Designing a minibinder for an HTH gntR-type domain-containing protein

The target is an HTH gntR-type domain-containing protein, with this sequence: MNLDFSSEIPIYIQIAQSIEDGILNGILNEDEVIPSTTEISVKFKINPATVAKGFNLLVDEGIIYKRRGVGMFVSSGSKEKLIQKRKDKFYSNYIVSLIEEAKKLNISTADIIEMIRKGE

The starting binder has this sequence: DEVDENGYTRPELRFITKNRINEAIDELWDTKKEYKKLGEEDVERRAYLERKMAGLRAIAAPLRRELKRLQ

Here is the predicted structure of the unmutated complex.
């Protein structure tokens, strides 16, 4: 987990994104315990309330769940849910911007496809 | 190990500085969300939010320099 205090992205969002990334890349698995709010707060020297706010975003989305008196855990199916969420946003986050920039630079669709094939 | 003129250690100053940056950025984030919802007809509200965002960035900038100095 890496927190960037120079970013205009709030720390609580960065915490949530870091947990999501851990789930997506296989570091955090289904029903696995997540580091506590206290552990993260102490390690990164940040307010525990900020960590809790980030965790609550994930609880609200059903990505993690709380077991009272035990801790926070990765929900069943969270990886699949996160993959689908990212797929749903892939066009708007990346493809639209790619097409818009290509138009500005007079790069044809055929040229774009060839560039993609070179990256394979 | 050493304290400043207000009695804070270097780690305490880092914690305080991080918290103040985070508070400014949280508010900036929320302000940007409202600003994106406004239309051209919202001239006064847009101008106000633009000034607010500029003020929040002006608060965060020296705090970020201070945090770097405290590293």
């Amino acid at each position: 987990m890496n927190l960037d205090f120079s970013s205009e992205i709030p720390i609580y969002i960065q915490i949530a994104q870091s947990i999501e990334d851990g789930i997506l890349n296989g570091i955090l698995n289904e029903d696995e315990v997540i580091p506590s709010t206290t552990e993260i707060s102490v390690k990164f020297k940040i307010n525990p309330a900020t960590v809790a706010k980030g965790f609550n975003l994930l609880v609200d989305e059903g990505i993690i769940y709380k077991r009272r008196g035990v801790g926070m855990f990765v929900s069943s199916g969270s990886k699949e849910k996160l993959i689908q969420k990212r797929k749903d946003k892939f066009y708007s986050n990346y493809i639209v911007s790619l097409i818009e920039e290509a138009k500005k630079l007079n790069i044809s669709t055929a040229d774009i496809i060839e560039m993609i094939r070179k990256g394979e | 190990d050493e304290v400043d003129e207000n009695g804070y250690t270097r780690p305490e100053l880092r914690f305080i500085t991080k918290n103040r940056i985070n508070e400014a950025i949280d508010e900036l984030w929320d302000t940007k969300k409202e600003y994106k919802k406004l239309g051209e007809e919202d001239v006064e509200r847009r101008a106000y939010l633009e000034r607010k965002m500029a003020g929040l960035r002006a608060i965060a900038a020296p705090l970020r320099r201070e945090l770097k100095r405290l590293q």

All structures and binding changes described here are computational predictions, and none has been confirmed by experiment.

Step 1 applies N19S+R57Y to the starting binder, which serves as the template until a variant surpasses it. Binder N19, on helix 1, grazes target N47, while R57, on helix 2, lies against target E8 and forms a salt bridge with it. The variant is predicted to bind much worse and has no reliable docked structure. Tyrosine cannot supply arginine's positive charge, a plausible cause, although the two replacements are not separated here.

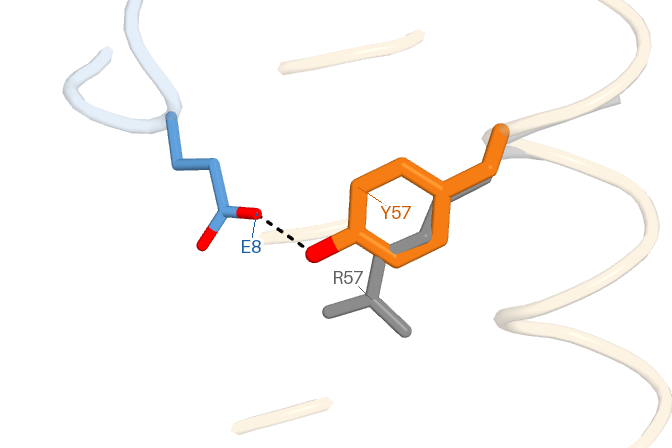
R57Y beside target E8, with the old side chain in gray, the new one in orange and target residues in blue. Each close-up shows one of several predicted models, with close polar atoms joined by dashes; some don't hold up in repeat predictions, and the text doesn't count them.

Step 2 makes W29H on helix 1, where the tryptophan covers target I9, P10 and I13. The predicted effect is strongly negative, and the binder cannot be placed with confidence. Histidine is probably too small and polar to cover this hydrophobic patch.

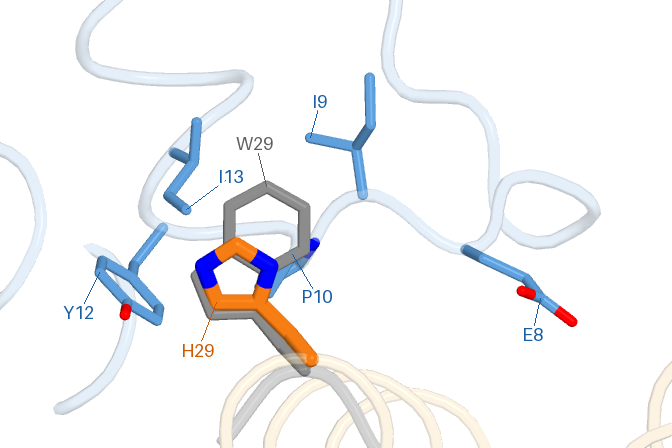
W29H with target E8, I9, P10, Y12 and I13, the variant superimposed on the template's pose.

Step 3 combines K32A+L67Y. Binder K32 forms a second salt bridge to target E8, and L67, on helix 2, rests on target F5. Predicted binding is essentially unchanged, and the template stays. The binder docks differently, however: A32 brushes target I27, while Y67 lies on target V33 and hydrogen bonds to the backbone of V70. The tie therefore does not show that the original contacts are dispensable.

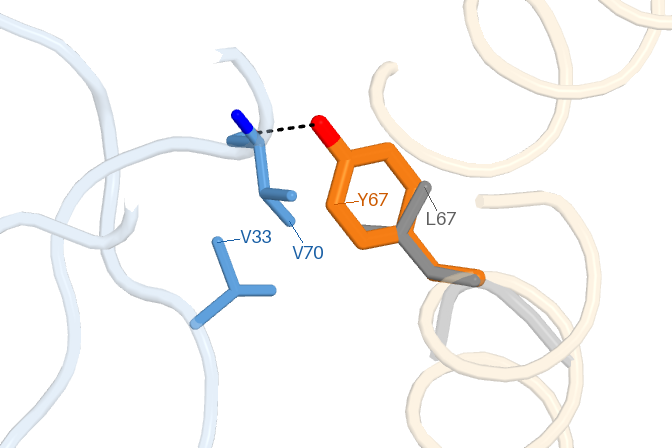
L67Y with target V33 and V70, the old binder superimposed on the new pose.

In step 4, R57M alone replaces the arginine that pairs with target E8. The variant underperforms badly in silico, with no dependable binding mode. Methionine keeps a long, flexible chain but has no charge, which suggests that packing alone is insufficient here.

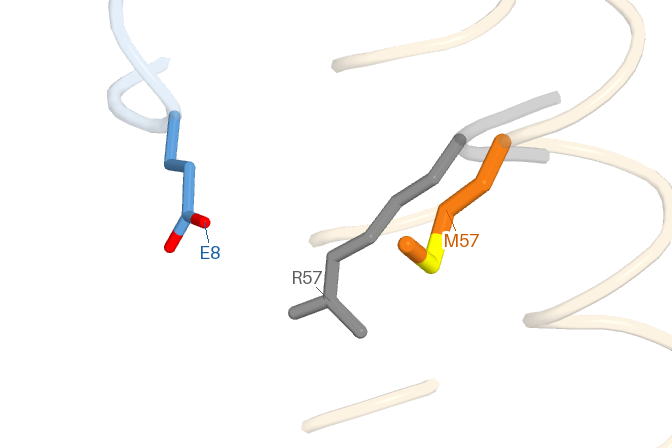
R57M next to target E8.

Step 5 is K18Q+N19D, on helix 1. Binder K18 touches target F5 and hydrogen bonds to the backbone of F44, and N19 has only its faint contact with target N47. The variant is predicted to bind better and becomes the template. Q18 hydrogen bonds to the backbone of target K45 and N47, and D19 forms a hydrogen bond with N47. Elsewhere, binder D26 gains a salt bridge to target K53 and binder R14 comes near the like-charged target K45, while binder F15 and N22 stop packing on target K45 and I11, respectively. The new polar contacts and a less positive surface near target lysines may explain the gain, but the credit belongs to the pair.

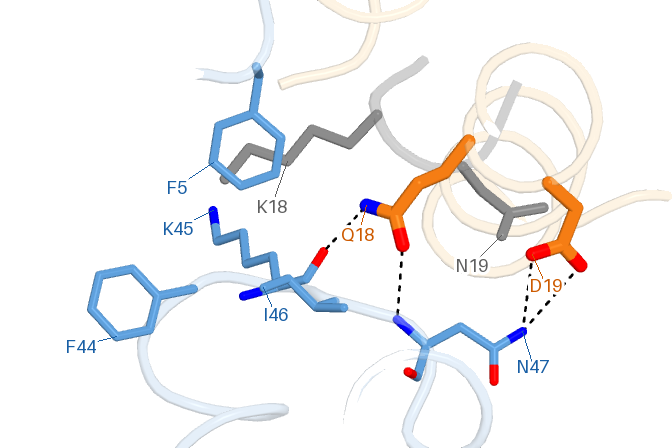
K18Q+N19D with target F5, F44, K45, I46 and N47.

Step 6 introduces R64F on helix 2. The arginine leans on target S6 and hydrogen bonds to the backbone of F5, S6 and S7. This replacement is predicted to destabilize the complex severely, and no credible pose emerges. A phenyl ring cannot donate those hydrogen bonds, so the target loop presumably loses an anchor.

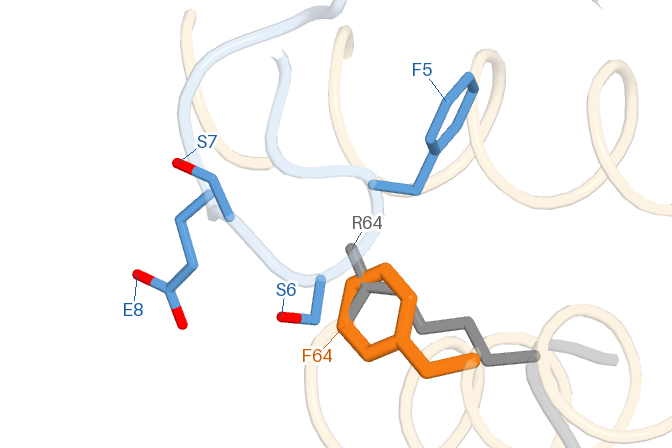
R64F beside target F5, S6, S7 and E8.

Step 7, D26F, changes the helix 1 aspartate that now pairs with target K53. The result is expected to be a far weaker binder, and its placement is uncertain. The likely cost is the lost charge pair, perhaps compounded by the ring's bulk.

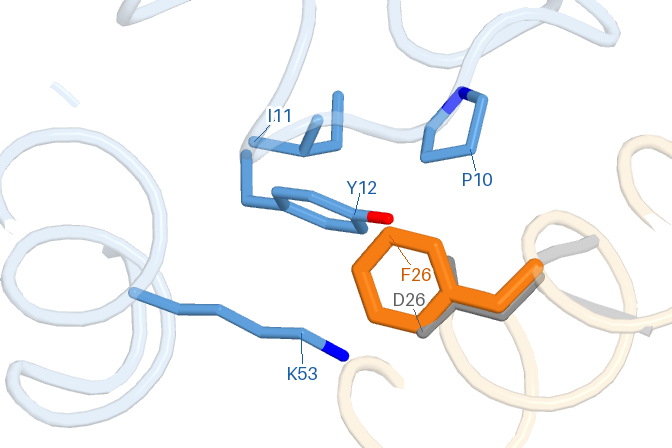
D26F with target P10, I11, Y12 and K53, the variant overlaid on the template's pose.

Step 8 tries K32Y at the lysine bridging to target E8. In silico it underperforms by a wide margin and yields no trustworthy pose. Losing the salt bridge may undermine this binding mode. The alanine variant in step 3 fits that reading, since it held level only in another pose and with a second replacement.

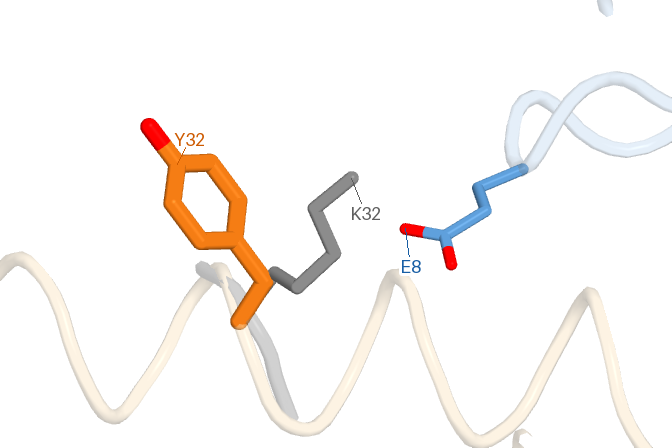
K32Y near target E8, the variant overlaid on the template's pose.

Step 9 changes two helix 2 arginines through R57E+R64Q. The first pairs with target E8, and the second holds the target backbone from F5 to S7. The variant is predicted to bind far worse, and its docking is unresolved. Glutamate would repel E8, and glutamine is shorter than arginine with fewer hydrogen bond donors, so either could be responsible.

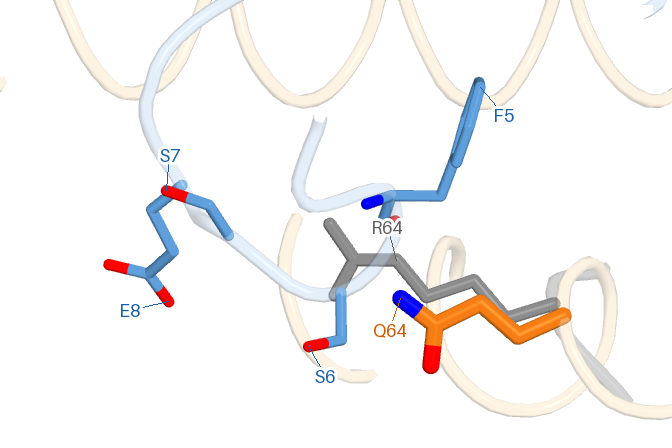
R64Q with target F5, S6, S7 and E8, the variant superimposed on the template's pose.

Step 10 makes D26E at the aspartate paired with target K53. The replacement is predicted to stabilize the complex and is carried into the template. E26 keeps the salt bridge and also packs against target P10 and Y12. One extra methylene apparently lets the side chain meet these rings while still offering the charge that phenylalanine lacked.

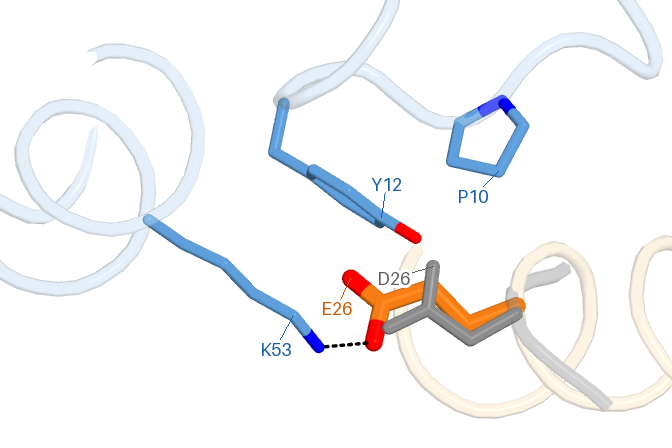
D26E with target P10, Y12 and K53.

Step 11 pairs L28R+R64S. Binder L28, on helix 1, lies against target E8, and R64 hydrogen bonds along the target's F5 to S7 backbone. The predicted effect is large and negative. R28 retains contact with E8 and adds a salt bridge, while S64 still touches S6 but hydrogen bonds only to F5. The weakened hold on the loop may outweigh the new charge pair, though R28 could carry a cost of its own.

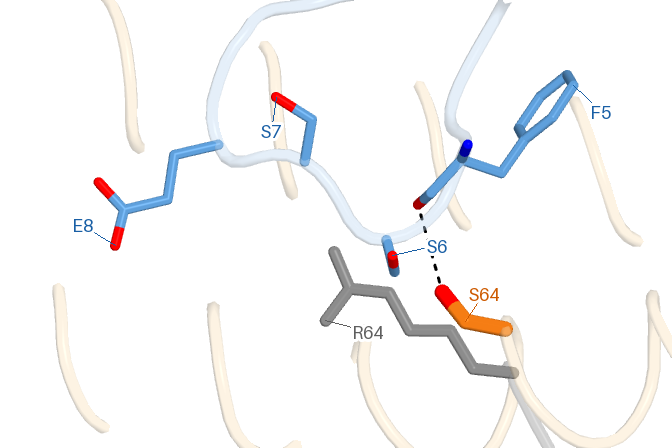
R64S beside target F5, S6, S7 and E8.

Step 12 is I25V+K32E, both on helix 1. Binder I25 packs against target E8 and P10, and K32 pairs with E8. A much weaker binder is expected, and no convincing complex is modelled. Reversing the charge beside E8 is a likely cause, but the shorter valine may also loosen the packing.

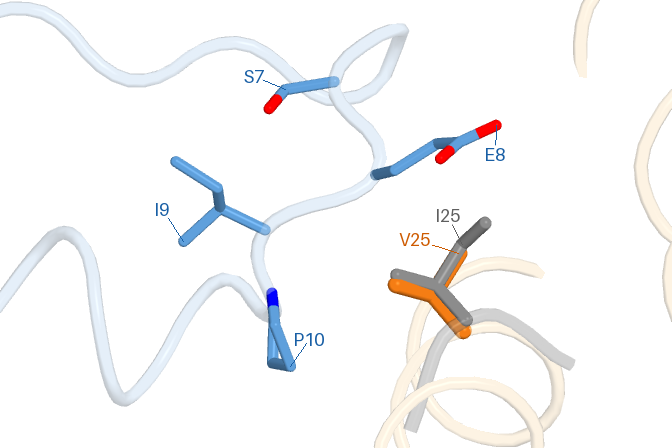
I25V with target S7, E8, I9 and P10.

Step 13 makes N22D+W29Y. In this template, binder N22 only skims target F5, I11 and T50, while W29 covers target I9, P10 and I13. The variant underperforms in silico and is not kept. Y29 touches the same residues as tryptophan, and D22 stays in faint contact with I11 and T50, but binder Q18 and L67 both lose their packing on target F5. That loss may account for the decline, though this step alone cannot assign it to either replacement.

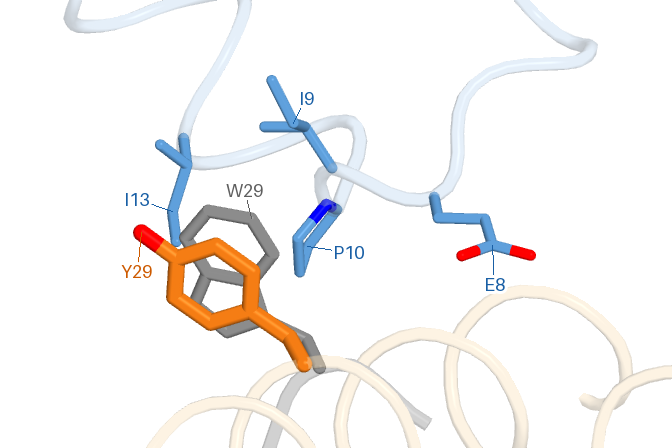
W29Y with target E8, I9, P10 and I13.

In step 14, L28Q replaces the leucine lying against target E8. The complex is predicted to be greatly destabilized. Q28 makes no lasting target contact, and binder R57 loses its salt bridge to E8. Binder F15 regains target K45 and binder R14 moves away from it, evidently without compensating. Leucine may help hold E8 in place for its charged partners.

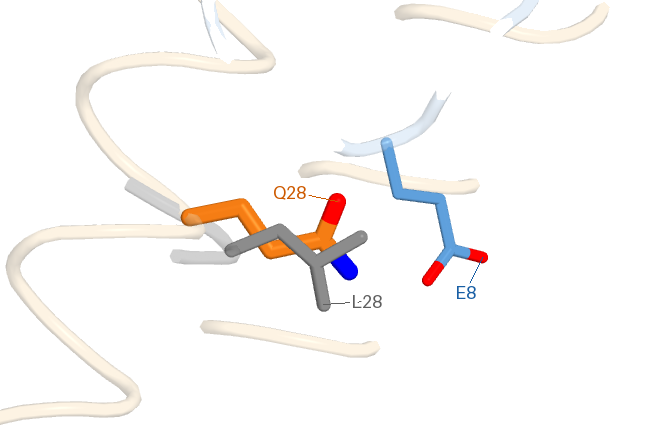
L28Q next to target E8.

Step 15 tests W29Y by itself, at the tryptophan over target I9, P10 and I13. The predicted effect is neutral, and the template keeps W29. Tyrosine loses I9 but still covers P10 and I13, so it seems to offer enough hydrophobic surface where histidine does not. This also points to N22D, alone or through the combination, as the liability in step 13.

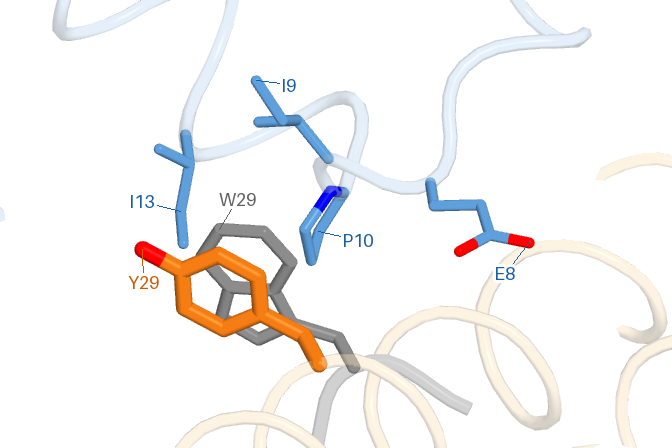
W29Y alone, with target E8, I9, P10 and I13.

Step 16 combines E26D+L28E. Binder E26 contacts target P10, Y12 and K53, and L28 sits against target E8. The variant is predicted to bind much worse, with no well-defined pose. E26D undoes the gain of step 10, but earlier templates docked with aspartate there. The further damage probably comes from placing a negative charge against E8.

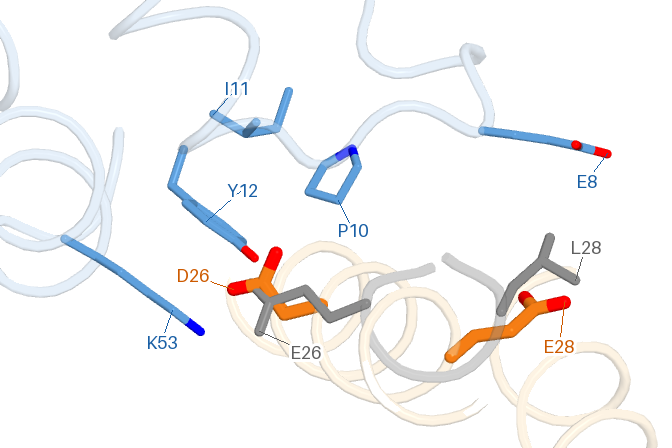
E26D+L28E with target E8, P10, I11, Y12 and K53.

Step 17, E26I+W29Y, changes the glutamate paired with target K53 and the tryptophan over target I9, P10 and I13. It underperforms heavily in silico and cannot be docked reliably. Since W29Y alone is neutral, E26I is the likely cause. As with phenylalanine, a hydrophobic side chain seems unable to substitute for the salt bridge.

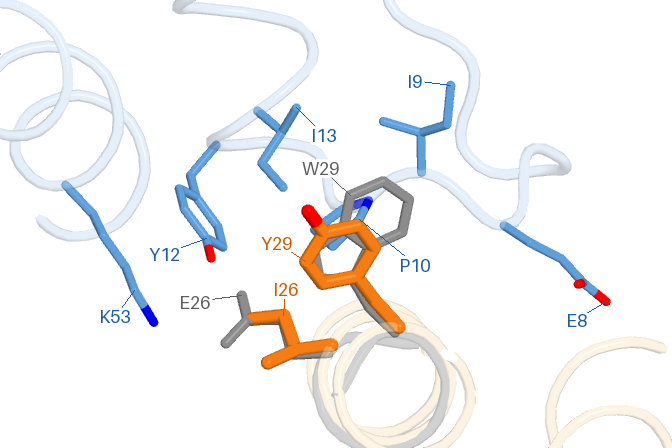
E26I+W29Y with target E8, I9, P10, Y12, I13 and K53, the variant overlaid on the template's pose.

Step 18 applies D19S+R57N. Binder D19 now makes only light contact with target N47, and R57 bridges to target E8. The predicted effect is sharply negative, and the binding mode is uncertain. Asparagine is short and neutral, so the result fits the other losses of R57, although D19S may contribute.

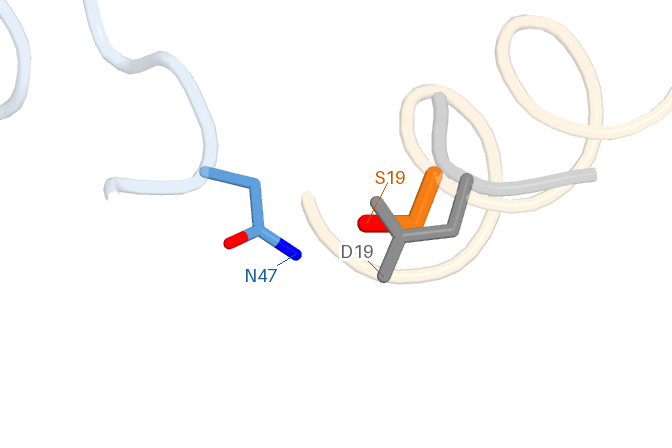
D19S near target N47.

Step 19 makes R14I+K33Q. Binder R14 sits close to the like-charged target K45, and K33 has no consistent target contact. The variant is expected to be a stronger binder and becomes the template. I14 packs against K45, as binder P11 and F15 now do, and binder Q18 gains a hydrogen bond to the backbone of target F44. Q33 makes no steady contact. Isoleucine probably removes repulsion and suits the lysine's hydrocarbon chain, though an indirect effect of K33Q cannot be excluded.

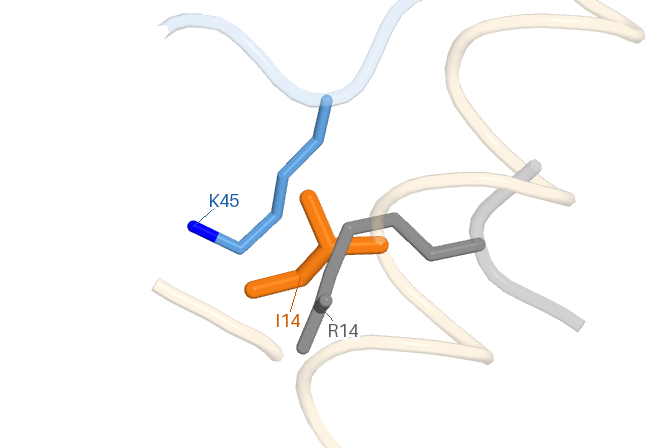
R14I beside target K45.

This last template is the best design overall. It carries R14I+K18Q+N19D+D26E+K33Q, has a confidently modelled interface, and is predicted to bind far better than the starting binder. Its sequence is: DEVDENGYTRPELIFITQDRINEAIEELWDTKQEYKKLGEEDVERRAYLERKMAGLRAIAAPLRRELKRLQ

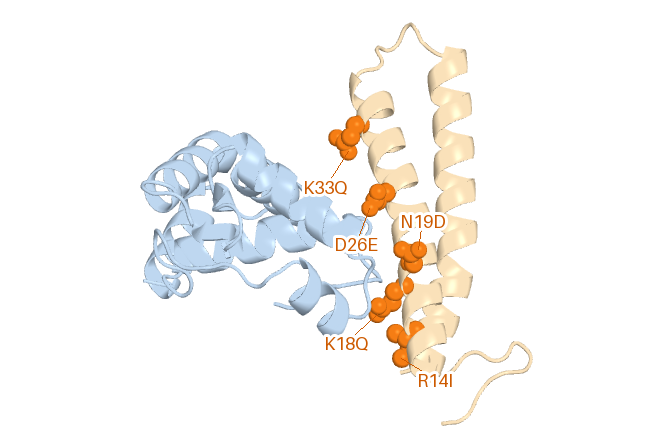
The final complex, with the target in pale blue, the binder in pale orange and the side chains that differ from the start as orange spheres.

The predictions favor a binder that surrounds target E8 with positive charges at positions 32 and 57 and a leucine at 28, and that holds the target backbone from F5 to S7 with an arginine at 64. They favor tryptophan or tyrosine at 29 over the target's P10 and I13, and glutamate at 26 to reach K53 while packing on P10 and Y12. Near target F44 to N47, they favor Q18 and D19, introduced together, with nonpolar side chains at 11, 14 and 15 against K45. Binder I21 and L67 on target F5, I25 on P10, and N22 on I11 complete the modelled interface, though none is tested alone.

The predictions argue against neutral or acidic replacements for the charged partners of target E8, polar side chains at binder position 28, histidine at 29, hydrophobic residues at 26 and any loss of R64. More tentatively, they disfavor aspartate at 22 and a positive charge beside target K45.